# Editing a nanobody against a bacterial SUI1 domain-containing protein

Target, a SUI1 domain-containing protein from bacteria: MTKLTNGQGWAFVPELAPSAKRNQASPKPKIRSEKRSGKIVTVISGLHTYGTDRLNNIAKELKSLCASGGTVKNGVIEIQGDKTAQIREWFNKNL

Starting nanobody, numbered sequentially along the chain: QVQLQESGGGLVQAGGSLRLSCAASGNVDIIYIMGWYRQAPGKEREFVAAIYRAGGADYADSVKGRFTISRDNAKNTVYLQMNSLKPEDTAVYYCASGKGEYWGQGTQVTVSS

Predicted complex (target, then binder):
Amino acid sequence: MTKLTNGQGWAFVPELAPSAKRNQASPKPKIRSEKRSGKIVTVISGLHTYGTDRLNNIAKELKSLCASGGTVKNGVIEIQGDKTAQIREWFNKNL
Amino acid sequence: QVQLQESGGGLVQAGGSLRLSCAASGNVDIIYIMGWYRQAPGKEREFVAAIYRAGGADYADSVKGRFTISRDNAKNTVYLQMNSLKPEDTAVYYCASGKGEYWGQGTQVTVSS
């Protein structure tokens, strides 16, 4: 499970080896929908410690998963539509 | 359930190259991110590279420009091309799912000077 790094690559320690370092859990994303001008946007925040490259890779993955447009700005991923359940499941299984 | 099997490790001289493979079997459609990790003797396991199903890749700073991760979705196999190898790359290399839920048994890479 797991972790944080500067430059914000992968920030976890594998669960197979017991880690004495508590507090090594990966950041939990906050996933919510917002209504904007009559449209729904799914907002993924709480990943501010990830680097820009990793956030862009995750956003690309989520856009493909959801067959939706999206963007990354200010450390937040936005996906068009109400995709909270699908995105939450993806994070639970992959990050 | 998912099983991961690494191959391609061995002994190589500094400056040389190796290509590792990680074959995934079982319920592989649940895996969107695959990664490589390594553990040198007396050290903690560290991240090397990861690849996303949509084709993105992340690398540890220590291997950027030298290592390339790729995947063949038809074969459910992930590759790590390791070029310009250094003695400090000596480690057991493990393939894993992105959340660390499934791990291979590891393959030894030894780089001699």

All structures and binding outcomes here are computed predictions, not measurements.

## Candidate 1: Y52F

The edit modeled here is Y52F, and it appears to impair binding. In the starting design, which serves as the first template, Tyr52 of CDR2 lies against the target's helical residues Asn57, Ile58 and Glu61. Phenylalanine keeps the ring and drops only the hydroxyl, yet no reliable bound structure emerges. The hydroxyl has no evident partner on the target, so the contacts do not explain the loss. Tyr52 stays.

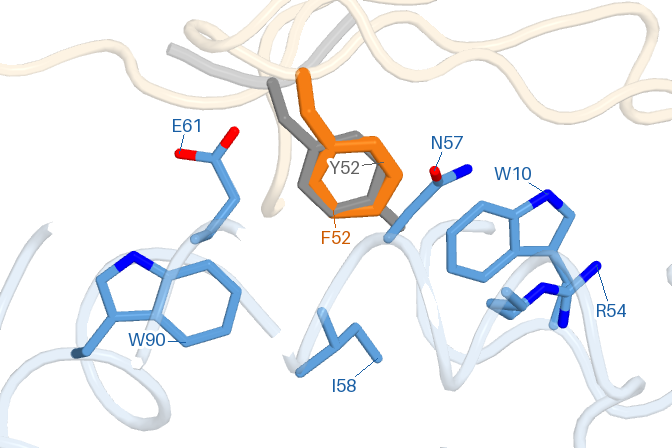
Y52F, with the old side chain gray, the new one orange, and target residues including Asn57, Ile58 and Glu61 blue. Only one of the repeated predictions is pictured each time, with dashes for its possible hydrogen bonds; only those that persist from model to model count as bonds in the text.

## Candidate 2: Y52W+A54L+D58G

Engineered into the template, Y52W+A54L+D58G is predicted to leave binding about the same. In the binder's CDR2, the larger Trp52 keeps the tyrosine's contacts and also reaches target Trp90, while Leu54 adds a backbone hydrogen bond to target Lys60. Gly58 gives up the aspartate's hydrogen bonds to target Trp10 and Asn57 and its contact with Arg54. The binder shifts, and its Ala57 loses a backbone hydrogen bond to target Asn57. Gains and losses plausibly cancel, and the template is unchanged.

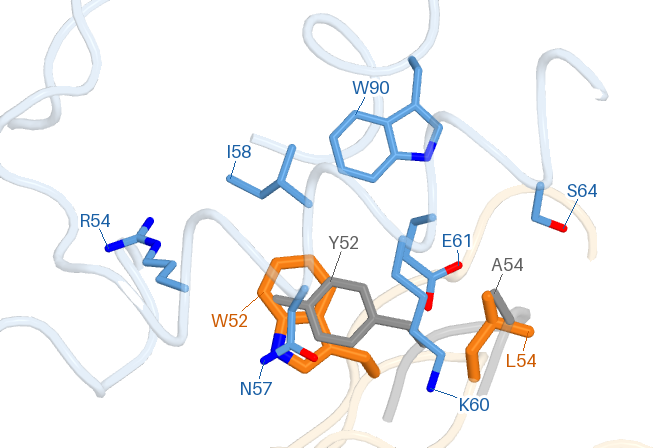
Y52W and A54L beside target Asn57, Lys60, Glu61 and Trp90.

## Candidate 3: D58E+G100L

With D58E+G100L, the nanobody is expected to bind the target more strongly. Glu58 in CDR2 loses the aspartate's hydrogen bond to target Trp10, keeps the one to Asn57 and forms a salt bridge with Arg54. The extra methylene probably brings the carboxylate within reach of that positive charge. In CDR3, Gly100 only grazes target Phe12, and Leu100 does little more at Ala11 and Phe12. The salt bridge is an attractive explanation, but the edits are not tested apart. Both enter the template.

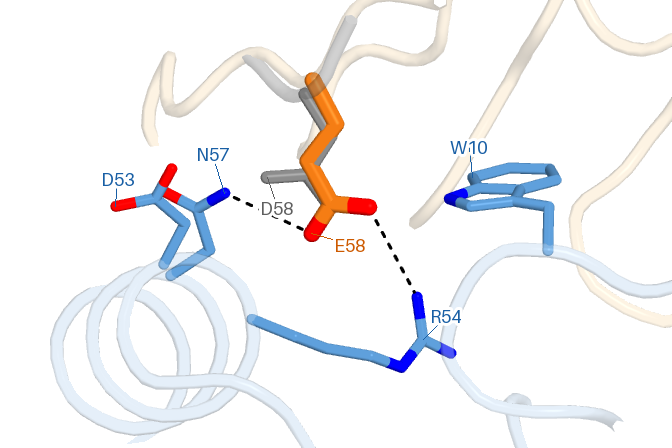
D58E with target Trp10, Asp53, Arg54 and Asn57.

## Candidate 4: Y52F+A54T

Against the target, the Y52F+A54T variant is predicted to perform worse than the template. Binder Phe52 meets the same helical residues as the tyrosine, and the hydroxyl of Thr54 adds a hydrogen bond to target Glu61. However, the binder moves, and the backbone of its Ala57 no longer bonds to target Asn57. Given candidate 1, Y52F is the likelier burden in this setting. Neither edit is kept.

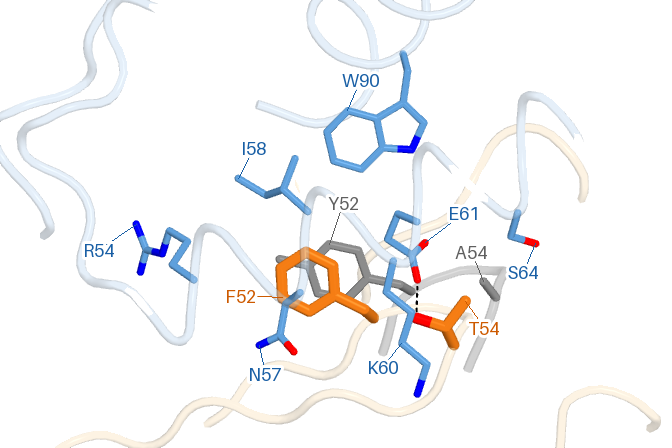
Y52F+A54T near target Asn57, Ile58, Lys60 and Glu61.

## Candidate 5: Y32I+G35K+G56A

In the models, the Y32I+G35K+G56A form performs far worse than the template, with no convincing placement on the target. The template's Tyr32, in CDR1, rests against target Glu61, Leu65, Trp90 and Asn94, a broad patch that isoleucine may cover poorly. Binder Gly35 has no stable target contact and Gly56 only brushes target Asn57 and Lys60, but side chains at either position could strain the nanobody itself. The cause cannot be assigned, and all three edits are dropped.

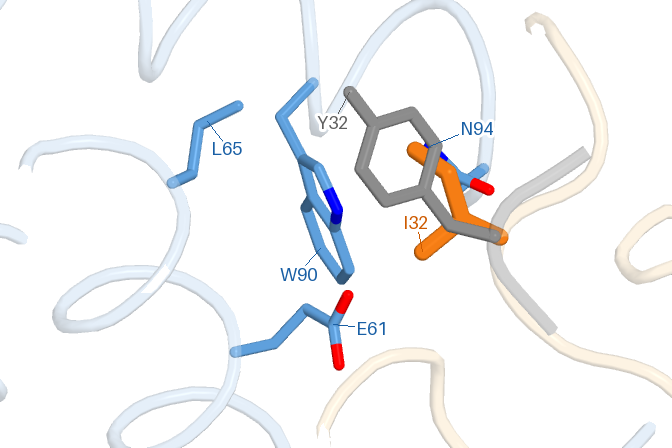
Y32I laid onto the template's pose, with target Glu61, Leu65, Trp90 and Asn94.

## Candidate 6: I33V

The prediction for I33V is a setback. Ile33 in CDR1 nestles among the target's hydrophobic Trp10, Trp90 and Leu95. Valine is one carbon smaller and, in a shifted complex, retains only Trp90. This lone edit suggests that the site needs isoleucine's full nonpolar reach, and the template keeps it.

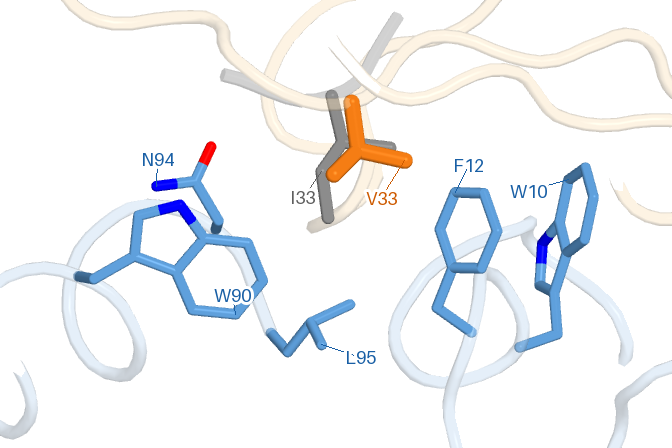
I33V among target Trp10, Trp90 and Leu95.

## Candidate 7: E58L+A96Y

What is modeled in this case is E58L+A96Y, and it appears to impair binding severely. No dependable complex is found. Leucine at binder position 58 cannot supply the glutamate's salt bridge to target Arg54 or its hydrogen bond to Asn57. Ala96, at the base of CDR3, makes no lasting target contact, so a bulky tyrosine there might disturb the loop's support. Either edit could be responsible, and both are discarded.

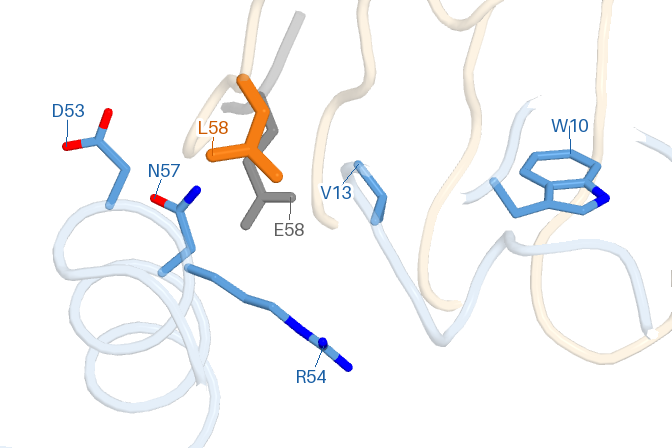
E58L near target Trp10, Arg54 and Asn57.

## Candidate 8: I30G+A50I+Y52F

Built into the template, I30G+A50I+Y52F tightens predicted binding. In CDR1, Ile30 only skims target Lys93 and Asn94, whereas Gly30 makes a backbone hydrogen bond to Asn94, as binder Ile33 now does too. Glycine's flexibility may let the loop settle closer. In CDR2, Ile50 trades the alanine's packing against target Trp10 for a glancing contact with Arg54, and Phe52 adds target Trp90 to the tyrosine's neighbors.

The repositioned binder loses backbone hydrogen bonds from Ala54 to target Lys60 and from Ala57 to target Asn57. Since Y52F fares poorly in earlier candidates, its effect may depend on the accompanying edits, or they may simply outweigh it. All three are carried forward.

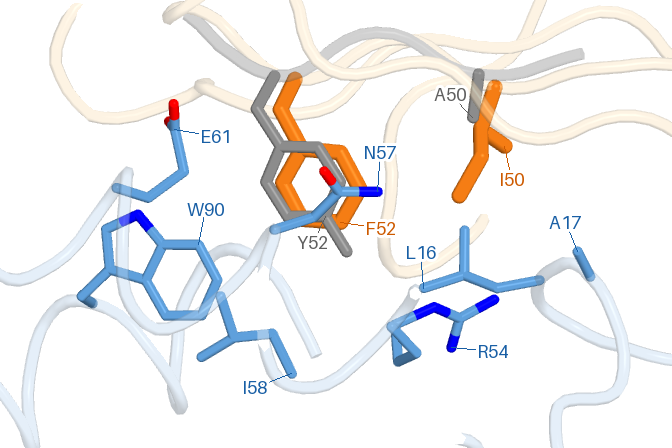
Y52F and A50I with target Arg54, Asn57, Ile58, Glu61 and Trp90.

## Candidate 9: E58T+L100I

Edited by E58T+L100I, the binder is expected to hold the target much less strongly, and its bound position becomes uncertain. Binder Thr58 is short and neutral, so it cannot replace the salt bridge to target Arg54. Leu100 has no persistent target contact in this template, though a β-branched isoleucine could alter the shape of CDR3. Losing the charge is a plausible cause, but is not isolated. The template stands.

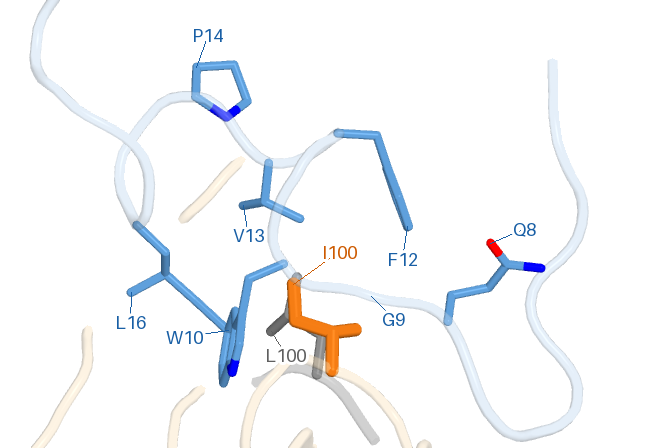
L100I with target Trp10, Phe12, Val13 and Pro14.

## Candidate 10: A54T

Against the target, the A54T variant is computed to perform better than the template. Binder Ala54 touches target Lys60 and bonds through its backbone to Glu61. Threonine preserves those interactions, packs against Glu61 as well and offers a hydroxyl to its carboxylate. That added hydrogen bond probably outweighs the packing that binder Tyr32 loses at target Asn94 as the complex adjusts. The same bond appears in candidate 4, where Y52F or the different template may mask its benefit. Thr54 joins the template.

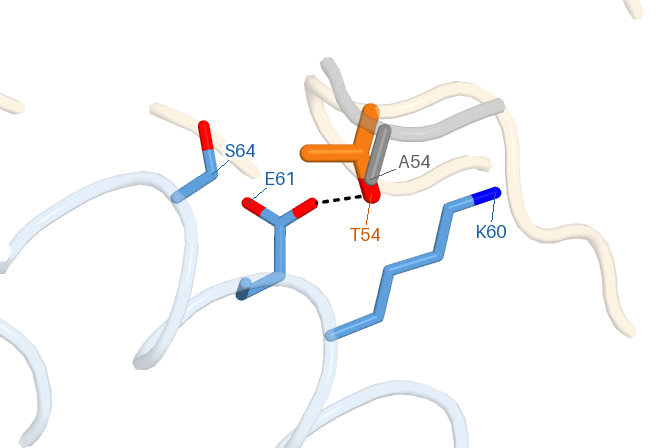
A54T beside target Lys60, Glu61 and Ser64.

## Candidate 11: G30I+F52Y

The G30I+F52Y form, which restores two starting residues, is predicted to perform worse than the template. The backbone hydrogen bonds from binder positions 30 and 33 to target Asn94 disappear. Binder Tyr52 gains a hydrogen bond to target Arg54 but leaves the hydrophobic Ile58 and Trp90. Renewed contacts from binder Tyr32 and Lys99 apparently do not compensate. The result supports Gly30 and Phe52 as a pair, and both remain.

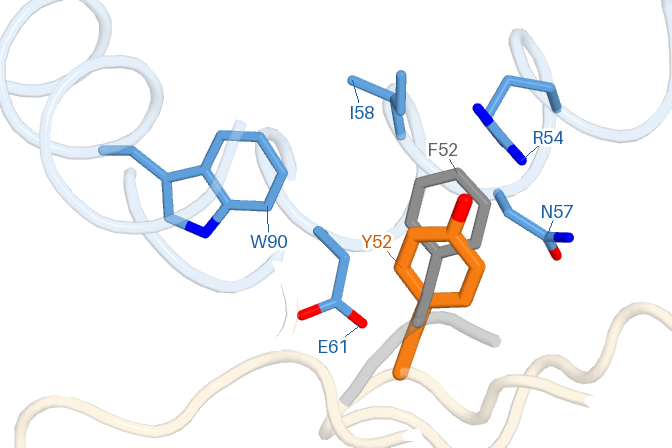
F52Y with target Arg54, Ile58, Glu61 and Trp90.

## Candidate 12: G30D

For G30D, the computed outcome is a setback. Binder Asp30 keeps the backbone hydrogen bond to target Asn94 and gains a salt bridge with Lys93. But the binder shifts, so its Ile33 loses the backbone bond to target Asn94 and its Phe52 parts from target Trp90. A salt bridge at the edge seems to be worth less than the fit that glycine allows. Gly30 is retained.

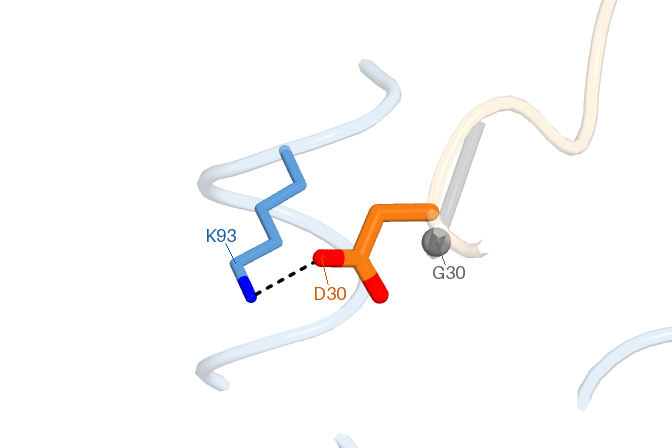
G30D next to target Lys93, with the template laid onto the new pose.

## Candidate 13: F52L+G98S

Here the modeled edits are F52L+G98S, and they appear to weaken binding greatly. Binder Leu52 still meets target Asn57 and Glu61 and picks up Phe12, but loses Ile58 and Trp90, perhaps because it lacks the ring's broad face. In CDR3, Ser98 turns the glycine's faint contact with target Asn94 into packing and a hydrogen bond to its backbone. Meanwhile binder Ile33 loses target Leu95, and binder Glu58 its hydrogen bond to target Asn57. Either edit could drive this rearrangement, and neither is adopted.

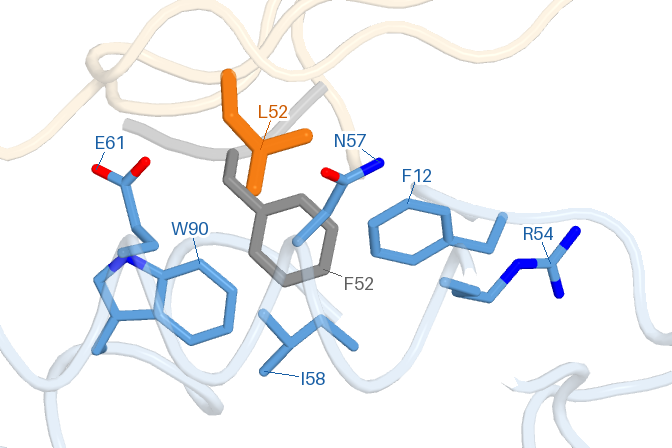
F52L among target Phe12, Asn57, Ile58, Glu61 and Trp90.

## Candidate 14: L100D

Introduced into the template, L100D loosens predicted binding. In the current complex, Leu100 of CDR3 leans on target Ala20. Aspartate gives up this nonpolar contact and only just reaches target Lys93, without a salt bridge. Binder Lys99 gains a backbone-to-backbone hydrogen bond with that lysine, which seemingly cannot repay the lost packing or the cost of bringing a charge near the interface. Leu100 stays.

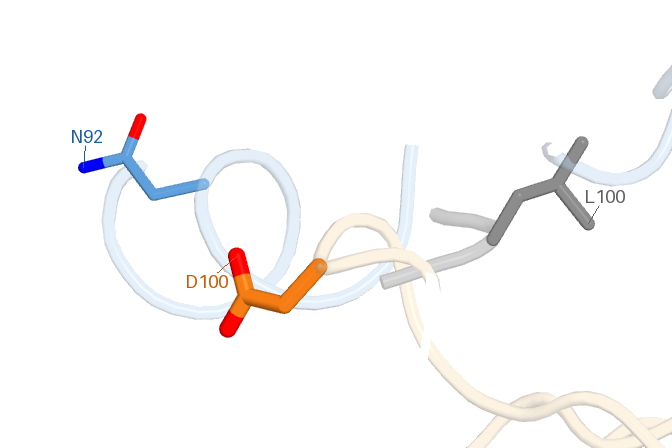
L100D and target Asn92, with the template laid onto the new pose.

## Candidate 15: Y32S+I33T+I50V

With Y32S+I33T+I50V, the nanobody is expected to bind far less strongly. Binder Ser32 still touches target Trp90 and gains a hydrogen bond to Glu61, but loses Leu65. Binder Thr33 adds a hydrogen bond to target Asn94 while surrendering the isoleucine's packing against Trp90, Asn94 and Leu95. In CDR2, Val50 meets target Trp10, where Ile50 has only marginal contacts with Arg22 and Arg54. Together with I33V, this suggests that small polar residues cannot replace the hydrophobic bulk of CDR1, although the edits are not separated. None is kept.

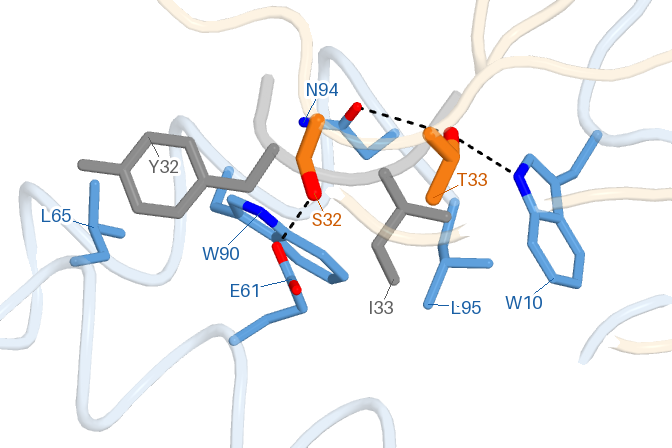
Y32S and I33T with target Glu61, Leu65, Trp90, Asn94 and Leu95.

## Candidate 16: E58Y+K99W

Against the target, the E58Y+K99W variant is predicted to perform far worse than the template, and no trustworthy complex results. Tyrosine at binder position 58 removes the charge that pairs with target Arg54. Lys99 in CDR3 runs along target Asn92, Lys93, Asn94 and Leu95, where a rigid indole may fit less easily than a flexible chain. The share of each edit is unknown, and the template is unchanged.

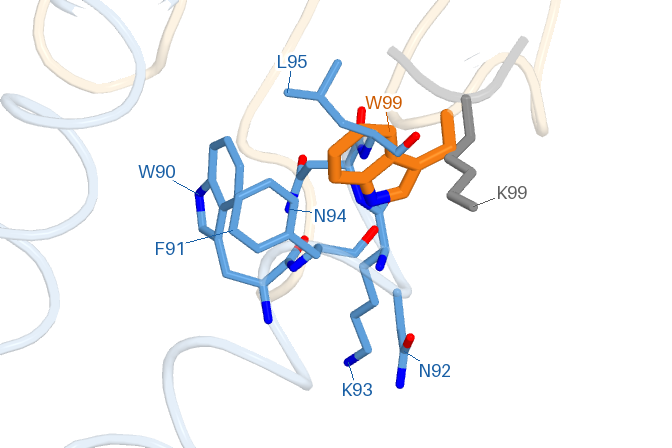
K99W laid onto the template's pose, with target Asn92, Lys93, Asn94 and Leu95.

## Resulting design: I30G+A50I+Y52F+A54T+D58E+G100L

The best design is candidate 10, which includes the edits of candidates 3 and 8: QVQLQESGGGLVQAGGSLRLSCAASGNVDGIYIMGWYRQAPGKEREFVAIIFRTGGAEYADSVKGRFTISRDNAKNTVYLQMNSLKPEDTAVYYCASGKLEYWGQGTQVTVSS

It is predicted to bind far better than the starting nanobody, with moderate confidence in the modeled interface.

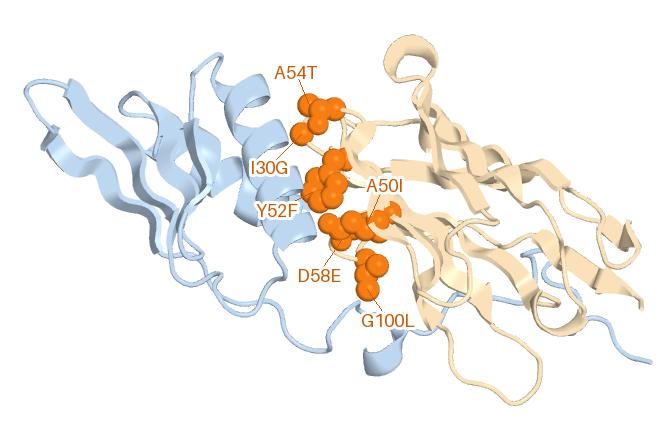
The whole final complex, with the target pale blue, the binder pale orange and the side chains that differ from the start as orange spheres.

## What the target wants from a binder

At the target's C-terminal end, the predictions favor hydrophobic bulk backed by main-chain hydrogen bonds. Binder Tyr32 covers target Leu65 and Trp90, and binder Ile33 covers Trp90 and Leu95. With glycine at position 30, the backbones of all three CDR1 residues bond to target Asn94. In CDR3, Lys99 follows the same end of the target, and nonpolar Leu100 is preferred to aspartate near target Ala20.

Along the target helix from Arg54 to Glu61, the models favor an aromatic ring at binder position 52, a threonine at 54 to hydrogen-bond with Glu61, and a glutamate at 58 to pair with Arg54. Phenylalanine at 52 is favored only alongside Gly30 and Ile50. Support for Glu58 comes entirely from combined edits, and one combination tolerates glycine in place of the original aspartate.

The predictions argue against shrinking the hydrophobic residues of CDR1 or replacing Gly30, and, less directly, against removing the ring at 52 or the charge of Glu58. They also disfavor new hydrogen bonds or salt bridges that come at the expense of packing against target Trp90.